The target is a Stage 0 sporulation protein A homolog from Oscillospiraceae, possibly a single domain of it.

Target sequence: MDKTLIISGSEQAATLLTNLMKSYCSSQITVASSGNEARRLINRTEFDIAIISTPLPDEFGSDLAAAISERSSTGVLLICKADIADELSEKLEVCGVCVLAKPLNKTLFYHTLKMLQATRARMMNVMKEYSKLQTKIEEARLVNRAKCILIQYLKLTEPQAHRYIEKQAMDQRLSKTEVAQNILKTYEQ

Starting minibinder sequence: GRRRGRRGRRRARRAARRRARFFRFISRRFTAMVLNGADRDSLARLLSLIERAQRQILAIPDFTPADLKQLLFYRSMRDVVLAAYRASS

Here is the predicted structure of the unmutated complex.
Amino acid sequence: MDKTLIISGSEQAATLLTNLMKSYCSSQITVASSGNEARRLINRTEFDIAIISTPLPDEFGSDLAAAISERSSTGVLLICKADIADELSEKLEVCGVCVLAKPLNKTLFYHTLKMLQATRARMMNVMKEYSKLQTKIEEARLVNRAKCILIQYLKLTEPQAHRYIEKQAMDQRLSKTEVAQNILKTYEQ
Amino acid sequence: GRRRGRRGRRRARRAARRRARFFRFISRRFTAMVLNGADRDSLARLLSLIERAQRQILAIPDFTPADLKQLLFYRSMRDVVLAAYRASS
């Protein structure tokens, strides 16, 4: 289930936010009472959502919000006084931090959380698909290098080098990538 | 790869600030829609603004993971506005 980090120097604010989150969804909630505590927790645990109620006892909280958002896929919500909310929103938008003004509107809070969660989910999917494509590209590069070696040293045609690698993979019960790595190891000393 | 000099970096920073102000403008209209509702024409205009903001992000020359996050956030915002638009029949 979702993991939520609530960062607040006020027990009253932490309780309010905990209750709002429990009404919104089943979430494992961790509370940090300072920016330093939050930074330690983020280093050890990946959170889906982080909510910062400014100001914190040891720092304001805007630099912390930016750091969390830039280092991870965590959805970050910063809550501040209304008179500075527009300024902070502009400053932090490039970092992907959402800013809401006090007093909190329950409907706006829930919409903002939904948008952060959907954004995180889509981001994770895009990064997963990108990683799969990079892996396939690197595997194709290795196989092509191995084919070039077979053509150079064994005087095979490209189709023959292709079939050689396929046959070796089948016979040895290895992937084409593993066969290619073995060929490279043998000839690129 | 394309290299950027000091003048290119300065232009990029100015463009980023303009996008941040545009995000603020869109966010204010989104907040007003959530709190007070909006008529169908206002919702259509907000959808158009969000789509324009997305196109501006897609035009960034050195598109980063942070830019992708912002693009996807605009998409999430658009989905909420679109649902309100469809409900306004």

All structures and binding effects described here are computational predictions, with no experimental measurement behind them.

The first variant carries R75I. In the binder's third helix, R75 rests against the target's R122, bringing like charges close together. Predicted affinity is lower than for the starting design. I75 still touches R122, but binder V80 loses contact with target M115. Relieving the apparent repulsion is not enough, perhaps because the long arginine fits better than a branched side chain.

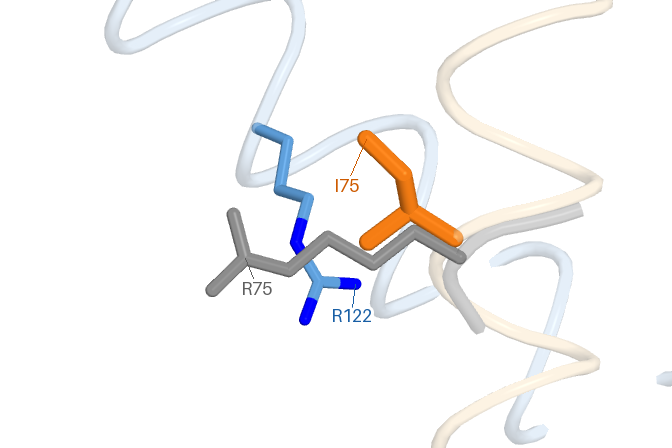
R75I beside target R122, with the old side chain in gray, the new one in orange and target residues in blue. In every panel, a dashed line is a polar contact in that particular model; only those that persist from model to model count as bonds in the text.

F73L alters a ring in the same helix that nestles among the target's C98, M115, L116 and T119. Predicted affinity is much lower. Leucine reaches C98 and M115 but loses L116 and T119, and several contacts elsewhere disappear. This largely nonpolar pocket seems to need the bulk and reach of the ring.

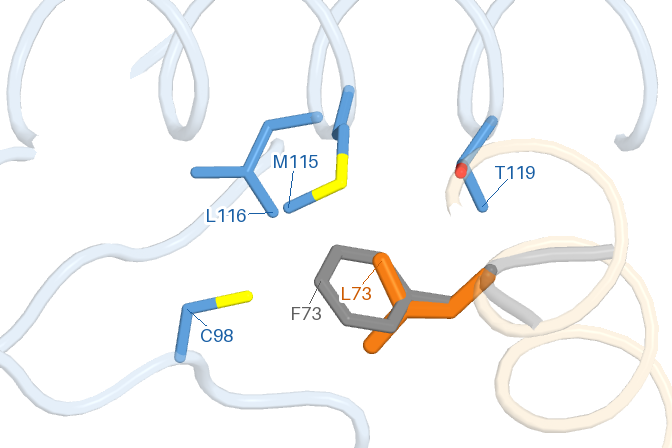
F73L with target C98, M115, L116 and T119.

V80I enlarges a binder side chain that leans on target M115. The result is lower predicted affinity. Isoleucine touches the same methionine and finds no new partner, so the extra carbon may simply fit less comfortably.

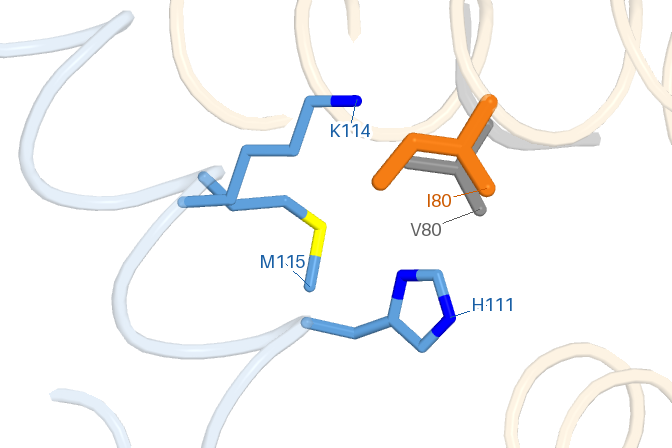
V80I with target H111, K114 and M115.

R75D reverses the charge of the binder arginine lying against target R122. Predicted affinity is again lower. Aspartate touches R122 without forming a salt bridge. Binder A20 gains contact with target E93, while binder V34, Q70 and V80 each lose some contact. Opposite charges need suitable geometry to pair, and this short side chain may not provide it.

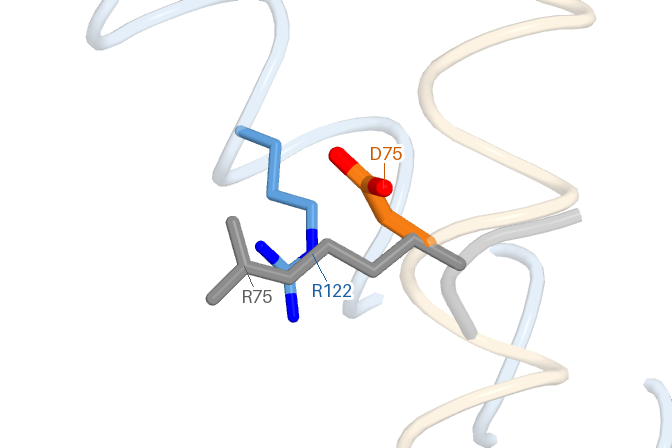
R75D beside target R122.

The next variant combines L35F and M77I. L35, in the binder's first helix, touches the target's loop residue N105, and M77, in the third, touches target M115. Predicted affinity is far lower, and no reliable bound arrangement emerges. Either the larger ring or the branched isoleucine could upset the fit, but their effects cannot be separated.

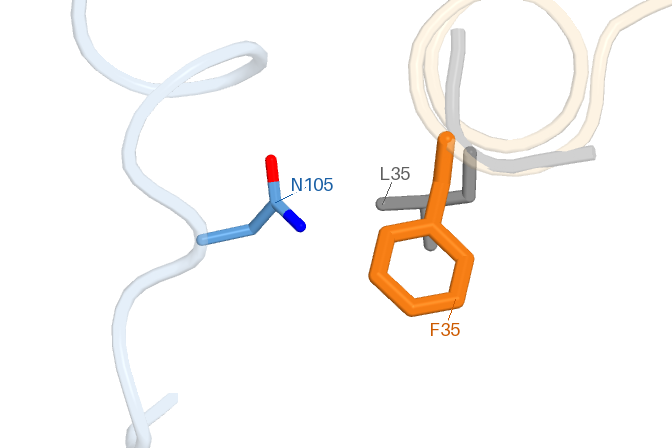
L35F near target N105, with the variant superimposed on the earlier design's pose.

Q70R replaces a binder glutamine that lies against target E93 and hydrogen-bonds to it. This variant has much lower predicted affinity, and its placement on the target is uncertain. Although arginine could in principle pair with glutamate, it may be too large for this spot.

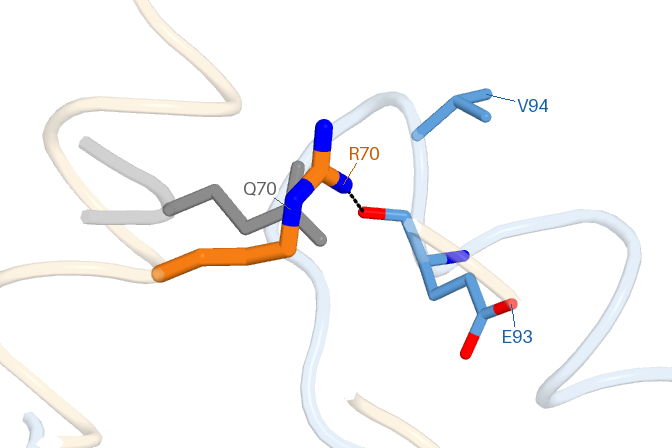
Q70R with target E93 and V94.

R75V puts a small, branched residue in place of the binder arginine next to target R122. Predicted affinity comes out lower. Valine keeps that contact, and binder S76 gains a hydrogen bond to the backbone of target T119, so the contacts do not explain the loss. Isoleucine, aspartate and valine all favor helices less than arginine does, which offers one possible common cause.

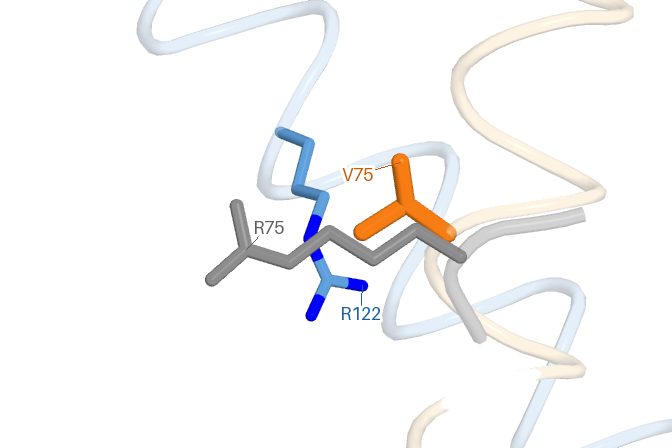
R75V beside target R122.

D67N changes a residue in the binder's third helix that has no lasting contact with the target. Predicted affinity is higher, and this becomes the best design so far, with N67 carried forward. Asparagine makes no lasting contact either. Removing a negative charge might help indirectly, but the contacts give no explanation.

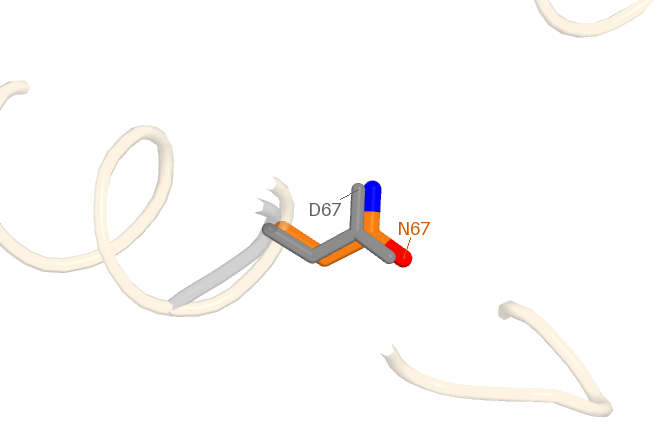
D67N, with no target residue near enough to be drawn.

K69Q replaces the binder lysine that hydrogen-bonds to the target's S69 and to the backbone at target S69 and S72. Predicted affinity is far lower than for the best design so far, and the complex cannot be modelled with confidence. Glutamine can donate hydrogen bonds, but it is shorter and uncharged, and probably cannot stand in for an ammonium group held among oxygen atoms.

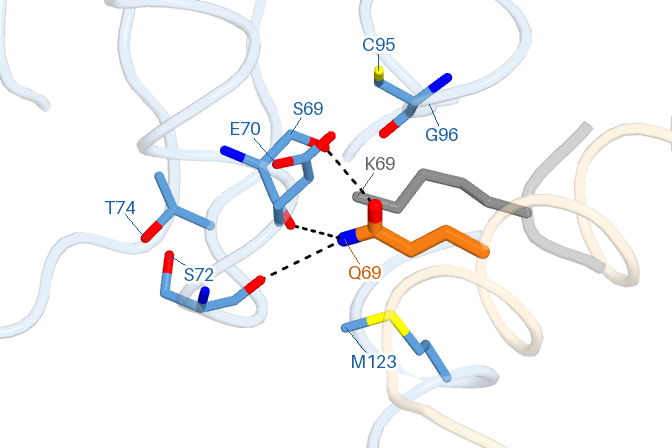
K69Q with target S69, E70, S72, T74, C95, G96 and M123.

F23M and Q70A come together in the next variant. Both original binder residues touch target E93, the glutamine also through a hydrogen bond. Predicted affinity is essentially unchanged, and neither substitution is kept. M23 touches E93 and V94, and A70 touches V94. Binder S27 now hydrogen-bonds to E93, while binder A66 meets target E70 and C95. These new contacts may offset the lost bond. At least in this pairing, position 70 tolerates a small residue, in contrast to the bulky arginine.

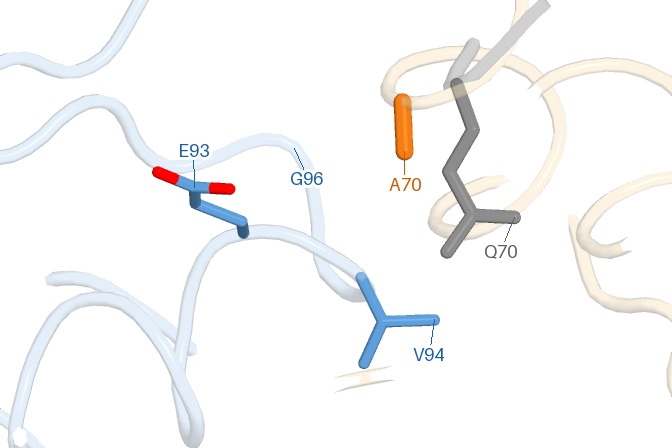
Q70A with target E93, V94 and G96.

Another pairing joins F23Y, at the binder ring touching target E93, with K69E, at the lysine bonded to target S69 and S72. Predicted affinity is much lower, with no dependable binding geometry. A negative charge facing backbone oxygens is a plausible cause, although this variant alone cannot distinguish it from the effect of the tyrosine.

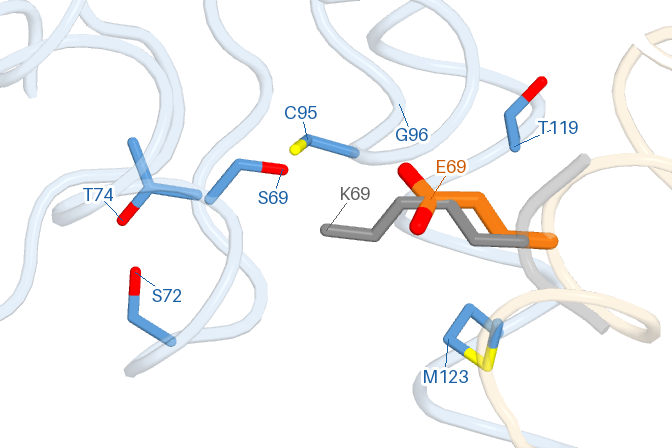
K69E with target S69, S72, T74, C95, G96, T119 and M123.

L68M changes a leucine in the binder's third helix that sits against target M123 and V126. Far lower predicted affinity follows. Methionine retains M123 but loses V126. Both side chains are hydrophobic, so shape is the likely difference: the forked leucine spans a patch that the slender, flexible methionine covers only in part.

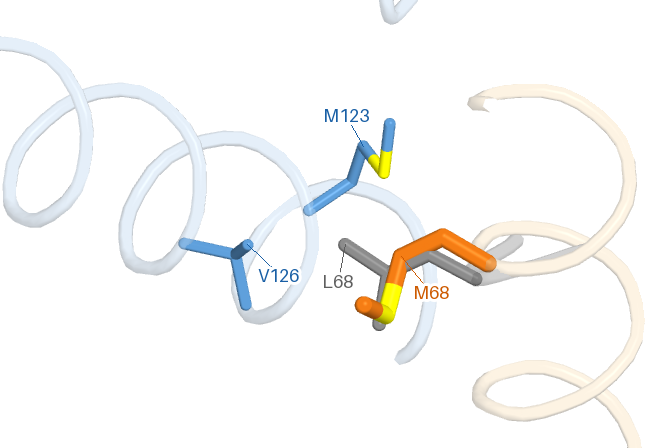
L68M with target M123 and V126.

K69E is next made alone, replacing the binder's hydrogen-bond donor to target S69 and S72. Predicted affinity is far lower, and again no trustworthy complex is found. The charge reversal therefore suffices for a large loss without F23Y. Glutamate cannot donate these bonds and would be expected to repel the backbone oxygens.

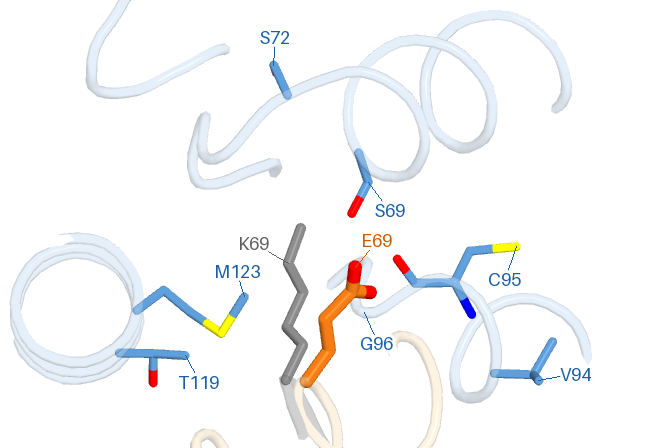
K69E with target S69, S72, V94, C95, G96, T119 and M123, with the variant superimposed on the earlier design's pose.

Y74F removes the hydroxyl from a residue in the binder's third helix with no persistent target contact. The variant has higher predicted affinity and becomes the best design so far, carrying both N67 and F74. F74 also stays clear of the target, but other contacts shift. Binder K69 now touches target S73 and hydrogen-bonds to the backbone of target T74. Binder S27 bonds to target E93, while F23 and Q70 no longer rest against it. A more hydrophobic ring may adjust the binder's own packing and seat the lysine better.

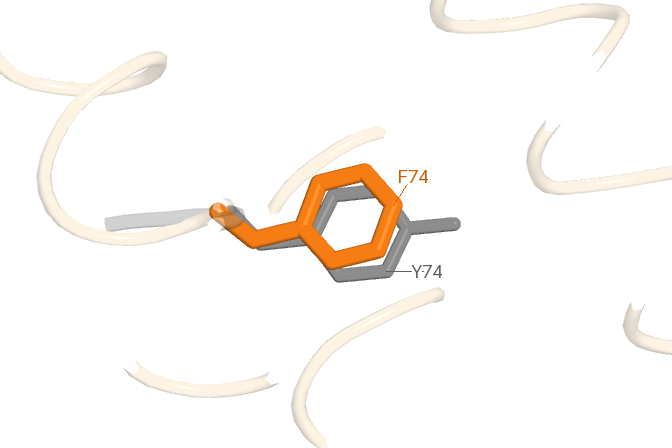
Y74F, with no target residue near enough to be drawn.

K69Q is tried on this new background, where the binder lysine bonds to the backbone of target S69, S72 and T74, bonds to S69 itself, and touches S73 and G96. Predicted affinity is much lower here too. Glutamine lies against target G96 and bonds to its backbone, but the rest of the network is gone. This supports the inference that the site needs lysine's reach and charge.

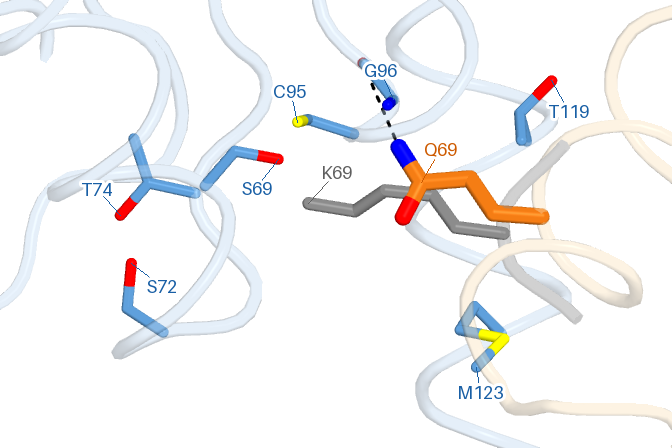
K69Q with target S69, S72, T74, C95, G96, T119 and M123.

S76A takes the hydroxyl from a binder serine that touches target M115 and hydrogen-bonds to T119 and R122. Predicted affinity stays about the same, and the serine is retained. Alanine keeps the M115 contact, and the backbone of binder F73 picks up a hydrogen bond to T119. The serine's bonds seem to add little overall, or else this new bond and alanine's preference for helices make up for them.

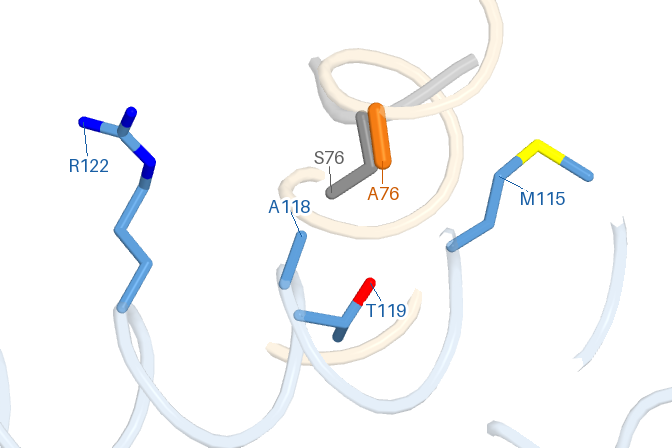
S76A with target M115, A118, T119 and R122.

K69G removes the binder side chain that reaches target S69 and the loop from S72 to T74. Predicted affinity is far lower. Glycine only grazes target T119 and M123. The loss also spreads, as the binder's R24 loses its salt bridge to D86, S27 its bond to E93, and F73 its contact with L116. The lysine appears to help position the whole binder.

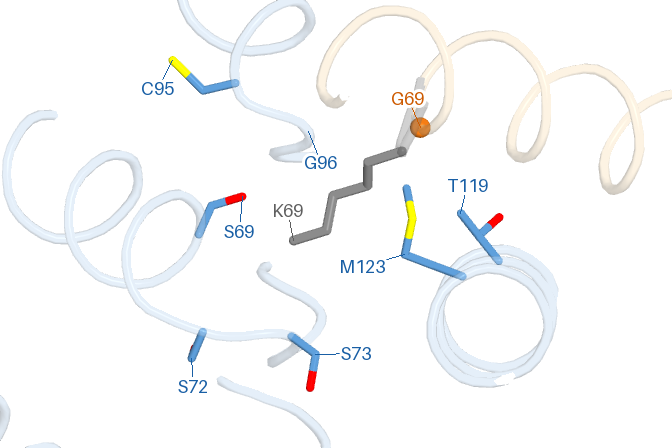
K69G with target S69, S72, S73, C95, G96, T119 and M123.

R24G and L72F are made together. R24, in the binder's first helix, lies against target D86 and forms a salt bridge with it, while L72, in the third, touches target R122 and M123. Predicted affinity is higher, and both substitutions are kept. G24 only brushes target E90 and E93, whereas F72 spreads across T119, R122, M123 and V126. Binder R28 switches its salt bridge from D86 to E90, and the F73 backbone bonds to T119 in place of S76. Binder K69 loses contact with G96. The ring's broader coverage of the target helix is a plausible source of the gain, but neither substitution is tested alone.

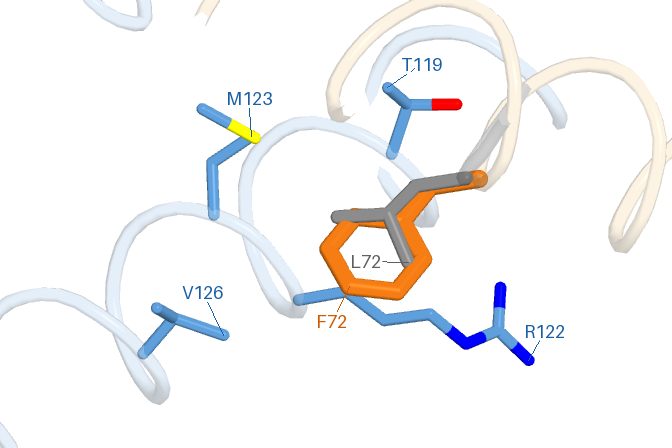
L72F with target T119, R122, M123 and V126.

This variant, carrying R24G, D67N, L72F and Y74F, is the best design overall. Its interface is modelled with confidence, and its predicted affinity is much higher than that of the starting design.

Final sequence: GRRRGRRGRRRARRAARRRARFFGFISRRFTAMVLNGADRDSLARLLSLIERAQRQILAIPDFTPANLKQLFFFRSMRDVVLAAYRASS

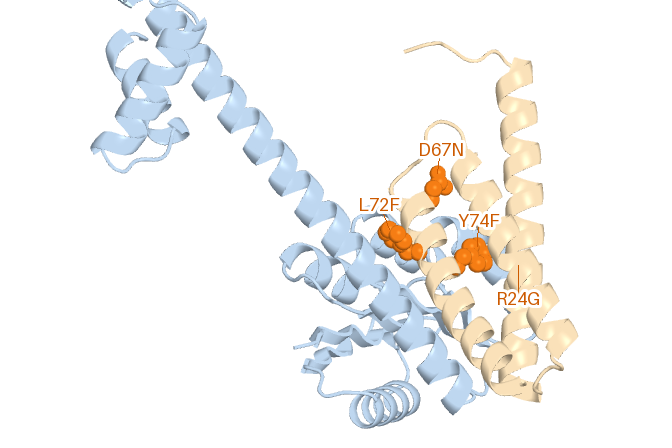
The whole final complex, with the target in pale blue, the binder in pale orange and side chains that differ from the start as orange spheres.

Against this target, the predictions favor a binder whose third helix carries the interface with a well-placed positive charge and closely fitting hydrophobic side chains. Binder position 69 calls for lysine, directed at target S69 and the backbone of the S72 to T74 loop. Position 73 favors phenylalanine in the pocket of target C98, M115 and L116, and position 68 favors leucine across M123 and V126. Phenylalanine at 72 extends this surface, with support only from its pairing with G24. Arginine is preferred at 75 despite its proximity to target R122, which forms a salt bridge with binder D79, and valine is preferred at 80. Away from direct contact, N67 and F74 each raise predicted affinity. The first helix adds contacts with the target's acidic D86, E90 and E93 and with the region around L108, although the R24 salt bridge appears dispensable alongside F72.

The predictions argue against glutamine, glutamate or glycine at binder position 69, leucine at 73, methionine at 68, arginine at 70, isoleucine at 80, the combination of F35 and I77, and short or branched replacements at 75.